The target is a DUF2442 domain-containing protein from Caldilineaceae.

Target sequence: MLLHVTSVEVLDDFRLYVHFNNGEAGIADLMPELYGEVFEPLRNPDLFRKVYLTSRTIEWPNGADFAPEYLLSLVQNQEQVKA

Starting nanobody, numbered sequentially along the chain: QVKLEESGGGLVQAGGSLRLSCAASGRTITDFWMGWFRQTPGKERELVAAINRRDGRTHYADSVKGRFTISRDNAKSTVYLQMNSLKPEDTAVYYCAATDTYTGDNYWGPGTQVTVSS

A model of the two together, with the target as the first chain:
């Protein structure tokens, strides 16, 4: 089965708590990721919090998204959850 | 509604390079998650590389990081996998995969064999 995100919760400081269909879950710290044409606008907290779930991953209203595998790698680098 | 077809596989010596292509027909790939997987006999398909839909950021399996590069060309509806410094351990059938971001429909190509000889 292809990896996909099953839930997303917005935390403080540009972090998300995400679950995946493989049973993995954790915090993705997105502060370092908010660069470039599509992601830099998410430095606005009002836009950042409007994230929603798609069929495989998360997306923001401006069209920004992550491959689920990219997002999982961010979570795995944050193995100690600090909500 | 999308058909994927891989090309570029073949036999290559260790240390060599190959470039795989995945052509999509029927629809453009703008709204699709795209990735490459590989499979050896007796094992499940494993992720090799994935690319973000909008900004093109990439993720790689640890075993290929630094050697393989995924890219996409939406105008040609094509995803590429440049494979450099190939090792015998890279021998596998390579599959292109696509998922419609909004419907969740999954598509796989038929696969292309890559064989790396020592």
């Amino acid at each position: 089965m292809l990896l996909h995100v099953t839930s997303v919760e917005v935390l403080d400081d540009f972090r998300l708590y995400v679950h995946f269909n493989n049973g993995e879950a954790g915090i993705a710290d997105l502060m370092p990721e908010l660069y470039g044409e599509v992601f830099e606008p998410l430095r606005n907290p009002d836009l950042f919090r409007k994230v929603y779930l798609t069929s495989r991953t998360i997306e923001w209203p401006n069209g920004a998204d992550f491959a689920p595998e990219y997002l999982l790698s961010l979570v795995q680098n944050q193995e100690q959850v600090k909500a | 509604q999308v058909k994927l077809e891989e090309s570029g596989g073949g036999l290559v010596q260790a240390g060599g390079s190959l470039r795989l292509s995945c052509a999509a027909s029927g629809r453009t790939i703008t709204d699709f998650w795209m990735g490459w997987f590989r499979q050896t006999p007796g094992k499940e398909r494993e992720l090799v590389a994935a690319i973000n839909r909008r900004d093109g950021r990439t993720h790689y399996a640890d075993s290929v990081k630094g050697r393989f590069t995924i890219s996409r060309d939406n105008a040609k509806s094509t995803v590429y996998l440049q494979m450099n410094s190939l090792k015998p351990e890279d021998t596998a059938v390579y599959y292109c995969a696509a998922t419609d971001t909004y419907t969740g429909d999954n598509y796989w190509g038929p696969g292309t064999q890559v064989t790396v000889s020592s």

All structures and effects on binding described here are computed predictions, and none has been measured.

Step 1 makes two mutations in the nanobody, Trp33 to Tyr in CDR1 and Tyr102 to Glu in CDR3. Predicted binding is stronger, and the pair becomes the running best. Trp33 lies against the target's Arg56, Ala67, Pro68 and Glu69 and hydrogen-bonds to Glu69. The smaller tyrosine stays by Arg56, reaches Thr57 and hydrogen-bonds to Thr54 instead. Position 102 only grazes the target's Ser55 with either side chain. The visible change is mostly at position 33, but neither mutation can be credited alone.

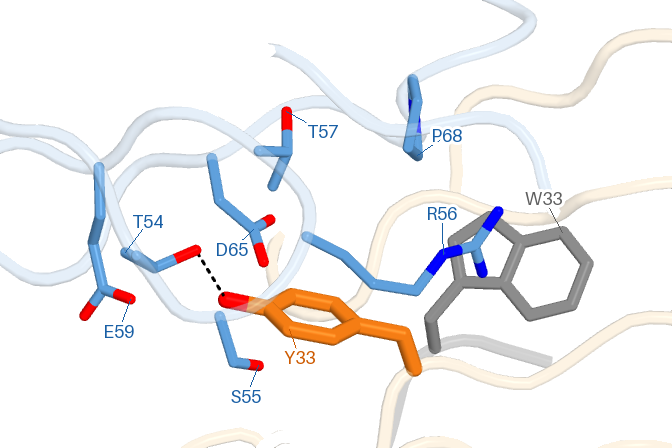
Trp33 to Tyr, with the old side chain in gray, the new one in orange and target residues, including Thr54, Arg56 and Pro68, in blue. In every panel, a dashed line is a polar contact in that particular model; some don't hold up in repeat predictions, and the text doesn't count them.

Step 2 changes Thr99 to Ser in CDR3, which is expected to reduce affinity. Serine keeps threonine's contact with the target's Arg56 and adds a hydrogen bond to it. Elsewhere, however, the binder's Tyr33, Arg53 and Arg54 lose hydrogen bonds to the target's Thr54, Asp65 and Asn62, respectively. Threonine's methyl group may help hold the loops in place.

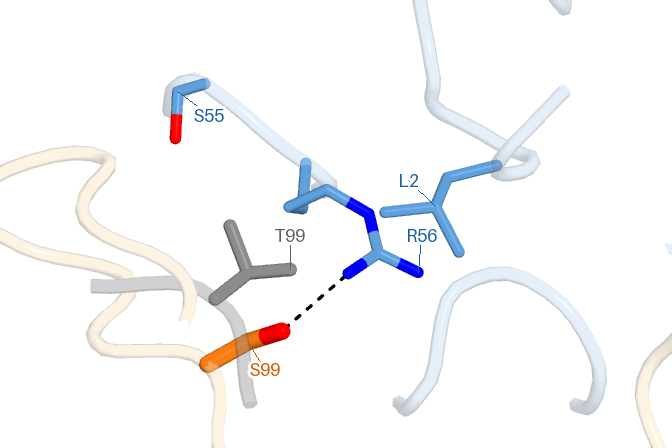
Thr99 to Ser, with the target's Leu2, Ser55 and Arg56.

In step 3, Ala50 to Ile in CDR2 is predicted to weaken binding. Alanine touches the target's Glu69, and the longer isoleucine also reaches Ala67. The binder's Tyr33 gains contact with Ala67 too, but loses the target's Arg56 and its hydrogen bond to Thr54, while the binder's Arg53 loses its backbone bond to Asp65. In this setting, the added bulk seems to unsettle neighboring contacts.

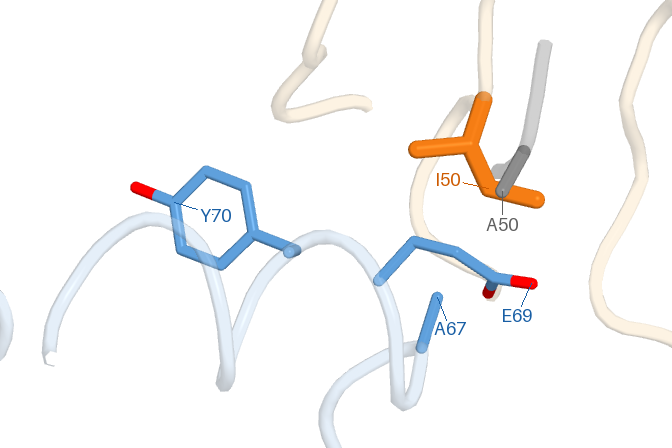
Ala50 to Ile, with the target's Ala67, Glu69 and Tyr70.

Step 4 tries Ile51 to Leu in CDR2, and the variant is predicted to bind more weakly. Both side chains have only marginal contact with the target's Ala67, so the effect is probably indirect. The binder's Tyr33 switches its hydrogen bond from the target's Thr54 to Asp65, and the binder's Arg53 and Arg54 lose the same bonds as in step 2.

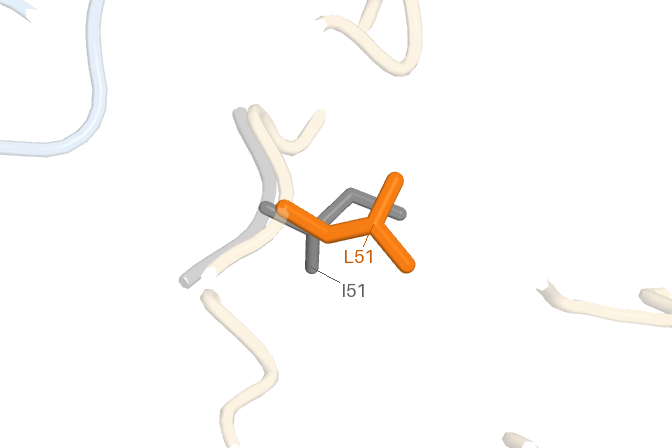
Ile51 to Leu, with no target residue close enough to be drawn.

Step 5, Asn52 to Lys in CDR2, is predicted to destabilize the complex severely. Asparagine rests against the target's Phe66 and hydrogen-bonds to the backbone of Ala67. The lysine variant cannot be placed reliably on the target, so its contacts are unknown. A long, charged side chain may be unable to replace a short amide so close to the target's backbone.

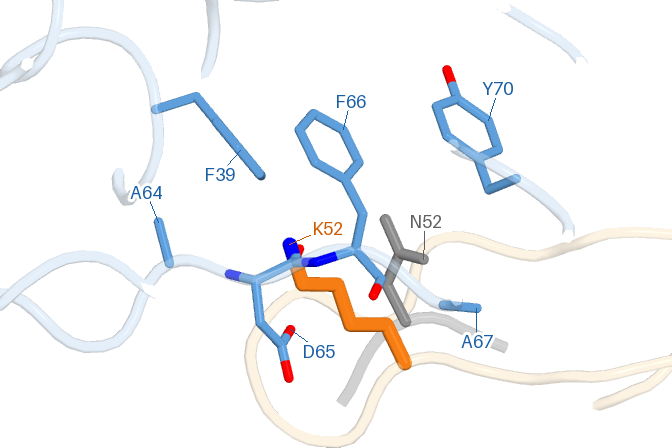
Asn52 to Lys, laid onto the earlier design's pose, with target residues including Asp65, Phe66 and Ala67.

Step 6 changes Arg53 to Trp in CDR2. Predicted binding is far weaker. Arginine forms salt bridges with the target's Glu59 and Asp65, which a neutral indole cannot reproduce. No dependable binding arrangement emerges for the variant, but lost charge pairing and the bulk of the ring are both plausible causes.

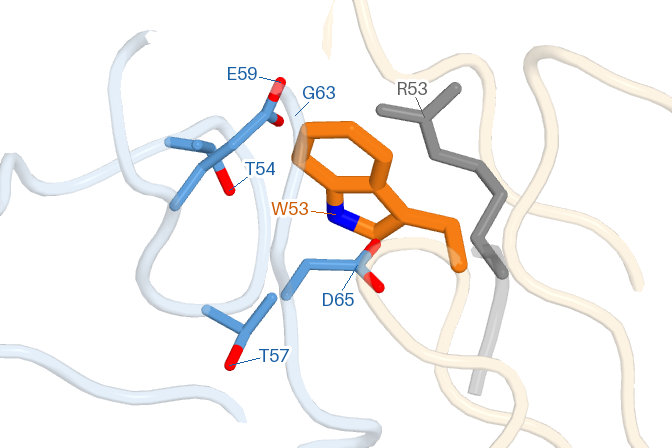
Arg53 to Trp, laid onto the earlier design's pose, with target residues including Glu59, Gly63 and Asp65.

In step 7, Asp55 to Gly in CDR2 is expected to enhance affinity, and it joins the running best. Aspartate sits against the target's Phe39, whereas glycine makes no lasting contact. The binder's Asn52 gives up its bond to Ala67 and settles against Asp65, the binder's Arg57 reaches Phe66, and the binder's Arg53 loses its salt bridge to Asp65. Removing a negative charge from beside an aromatic ring on an acidic surface may help, as may glycine's freedom to adopt tight turns.

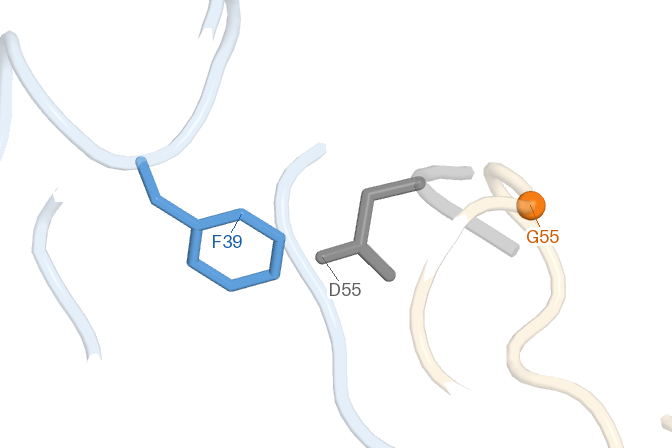
Asp55 to Gly, with the target's Phe39.

Step 8 returns to Ala50 to Ile, now with Gly55 present. This time it is predicted to stabilize the complex and is carried forward. As before, isoleucine adds the target's Ala67 to the existing contact with Glu69. The losses of step 3 do not appear, and in CDR3, Thr101 gains contact with the target's Thr57 while the backbone of Thr103 bonds to Ser55. The two backgrounds differ only at position 55, suggesting that glycine lets CDR2 accommodate the larger side chain.

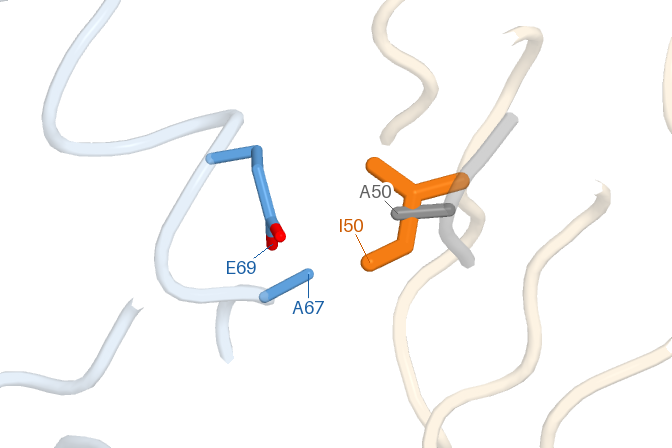
Ala50 to Ile, with the target's Ala67 and Glu69.

Step 9 combines Arg53 to Phe with Arg54 to Ser in CDR2, and the variant is predicted to bind much more weakly. Phenylalanine lies against the target's Glu59 and Asp65 but cannot make arginine's salt bridge to Glu59 or its hydrogen bond to the Gly63 backbone. Serine adds a hydrogen bond to Asp65 but gives up contact with Val38 and Gly63. Stripping two positive charges from an acidic patch is a likely cause, though the share of each mutation is unknown.

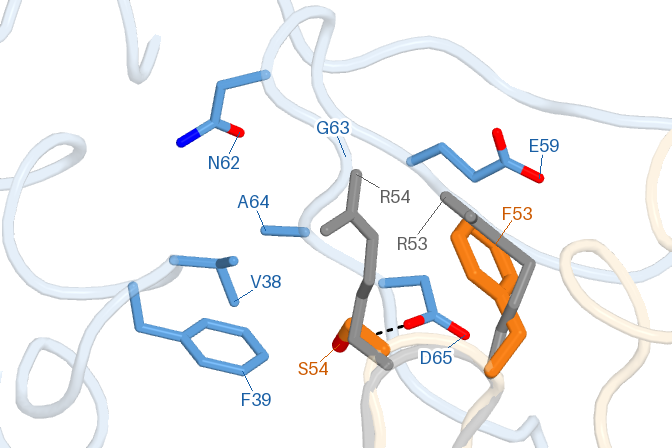
Arg53 to Phe and Arg54 to Ser, with target residues including Val38, Glu59, Gly63 and Asp65.

Step 10 pairs Asn52 to Gly with Arg53 to Tyr, which is expected to reduce affinity sharply. In the running best, Asn52 hydrogen-bonds to the target's Asp65 and touches Phe66, while Arg53 pairs with Glu59. The mutations remove both the amide and the charge, and the variant's position on the target is too uncertain to interpret. Either loss could be responsible.

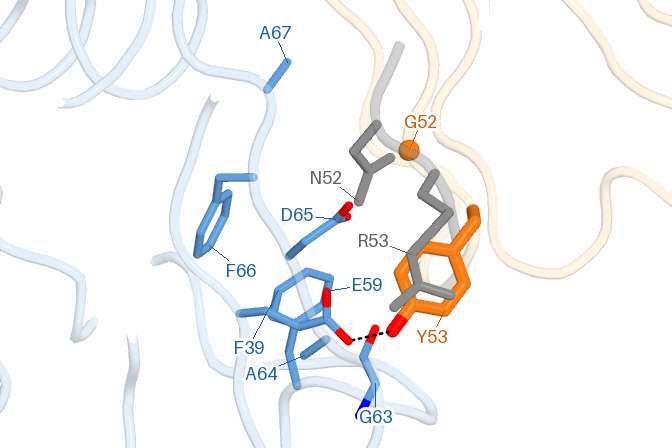
Asn52 to Gly and Arg53 to Tyr, with target residues including Glu59, Asp65 and Phe66.

Step 11, Asn106 to Tyr in CDR3, leaves predicted binding essentially unchanged and is not kept. Both side chains touch the target's Leu2, and the ring finds no further partner. A backbone hydrogen bond to the target's Ser55 passes from the binder's Thr103 to Glu102, apparently an even exchange.

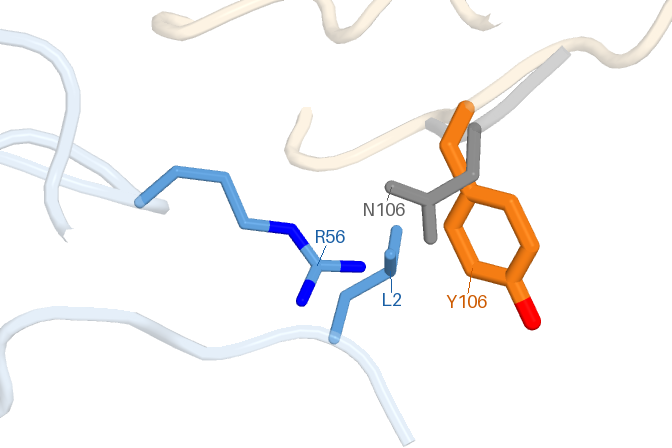
Asn106 to Tyr, with the target's Leu2 and Arg56.

Step 12 changes Gly104 to Ala in CDR3. Expected affinity is about the same, so glycine stays. Its backbone hydrogen bond to the target's Arg56 gives way to a simple contact between alanine and that residue, and the bond to Ser55 shifts as in step 11. There seems to be room for a methyl group here, but little to gain from it.

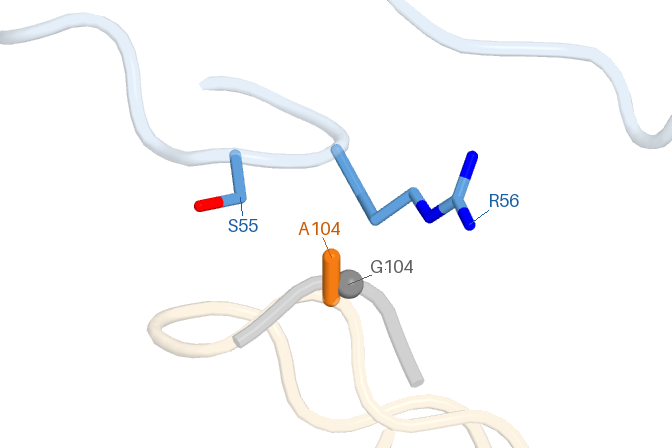
Gly104 to Ala, with the target's Ser55 and Arg56.

In step 13, Thr58 to Ser in CDR2 is predicted to strengthen binding and enters the running best. Either residue only brushes the target's Tyr70, and no clear gain or loss appears elsewhere. The contacts do not explain this result.

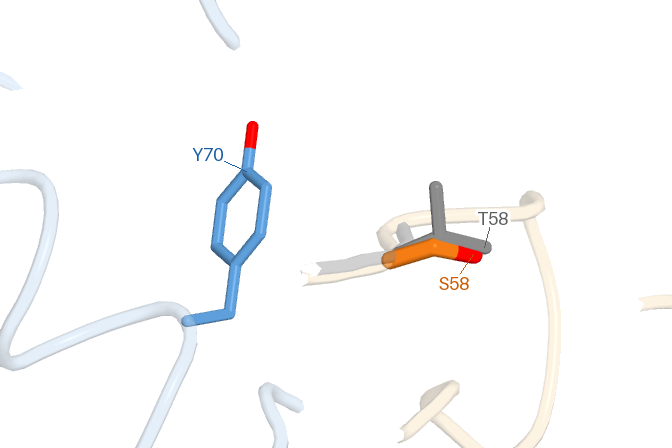
Thr58 to Ser, with the target's Tyr70.

Step 14 tries Arg53 to Gly, and predicted binding is weaker. The backbone hydrogen bond to the target's Asp65 survives, but the salt bridge to Glu59 and the bond to Gly63 go with the side chain. The binder's Arg54 picks up contacts with Gly63 and Asp65, which may soften the loss. Since glycine adds no bulk, arginine itself appears to contribute, and the larger penalty for tryptophan may reflect crowding as well.

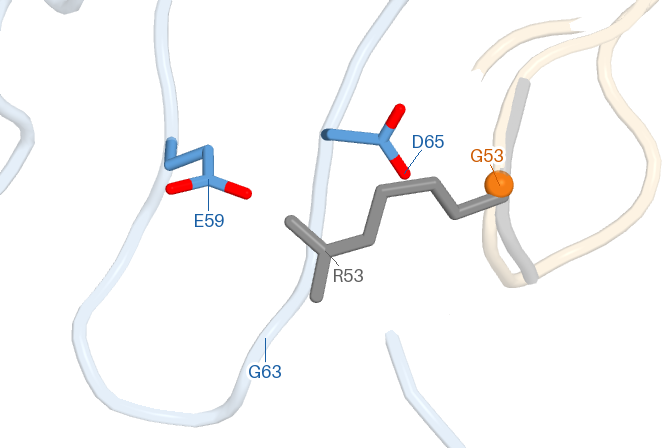
Arg53 to Gly, with the target's Glu59, Gly63 and Asp65.

Step 15, Tyr33 to Met in CDR1, is predicted to destabilize the complex. Methionine touches the same target residues that tyrosine now does: Arg56, Ala67 and Pro68. The binder's Thr99 gains a hydrogen bond to Arg56, but its His59 loses the target's Ser73, and its Thr101 loses Thr57 and a hydrogen bond to Glu59. The rigid ring may support the surrounding loops better than a flexible chain does.

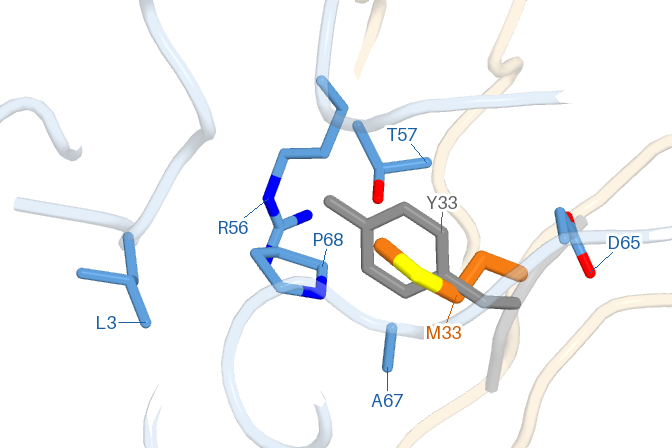
Tyr33 to Met, with target residues including Arg56, Ala67 and Pro68.

Step 16 changes Asn52 to Tyr, which is predicted to weaken binding greatly. Asparagine fits against the target's Asp65 and Phe66 and hydrogen-bonds to the Asp65 backbone. With tyrosine, as with lysine, no trustworthy complex emerges. Together these results suggest a snug site suited to a short polar side chain.

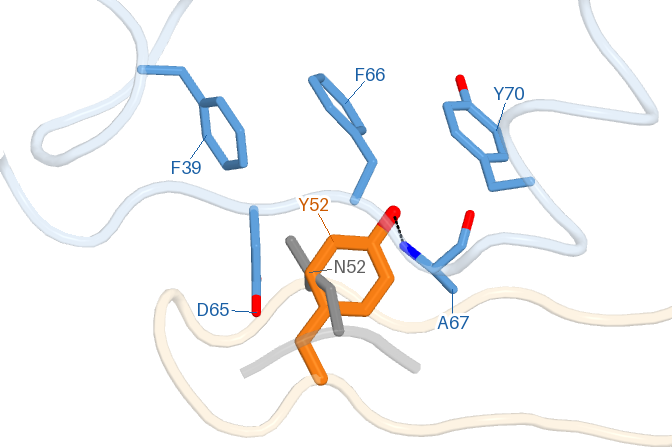
Asn52 to Tyr, with target residues including Phe39, Asp65 and Phe66.

The best design overall is the one from step 13, carrying Trp33 to Tyr, Ala50 to Ile, Asp55 to Gly, Thr58 to Ser and Tyr102 to Glu. It is predicted to bind far more tightly than the starting nanobody, with a confidently modelled interface.

Final sequence: QVKLEESGGGLVQAGGSLRLSCAASGRTITDFYMGWFRQTPGKERELVAIINRRGGRSHYADSVKGRFTISRDNAKSTVYLQMNSLKPEDTAVYYCAATDTETGDNYWGPGTQVTVSS

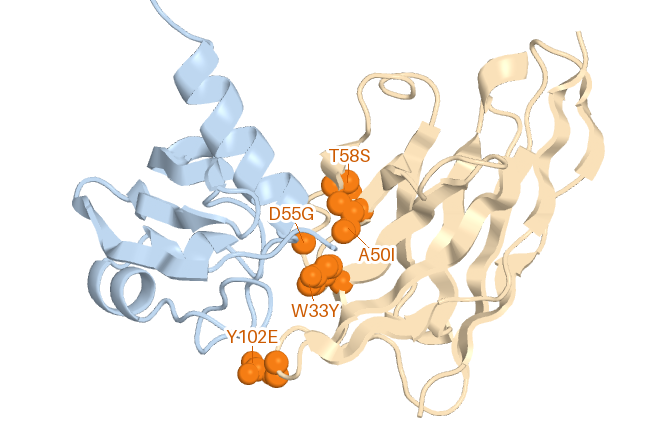
The whole final complex, with the target in pale blue, the binder in pale orange and the side chains that differ from the start as orange spheres.

For this target, the predictions favor a binder built around CDR2, with a short amide at position 52 against the target's Asp65 and Phe66, and arginine at 53 paired with Glu59. They prefer glycine at 55, isoleucine at 50 once that glycine is present, isoleucine at 51 and serine at 58. Tyrosine at 33 suits the target's Arg56, Ala67 and Pro68 better than methionine, and threonine at 99 fares better than serine.

Other contacts persist without having been tested by mutation. The binder's Arg57 pairs with the target's Glu33 and lies among Tyr35, Phe39, Phe66 and Tyr70, its Thr101 backbone bonds to Ser55, and its framework Phe37 and Trp108 meet Leu2. The binder's Glu102 sits near the like-charged target Glu59, and its own contribution remains unknown.

The predictions argue against long or bulky side chains at binder position 52, aromatic rings or loss of charge at 53, and aspartate at 55. The larger side chains tried at 104 and 106 bring no expected gain.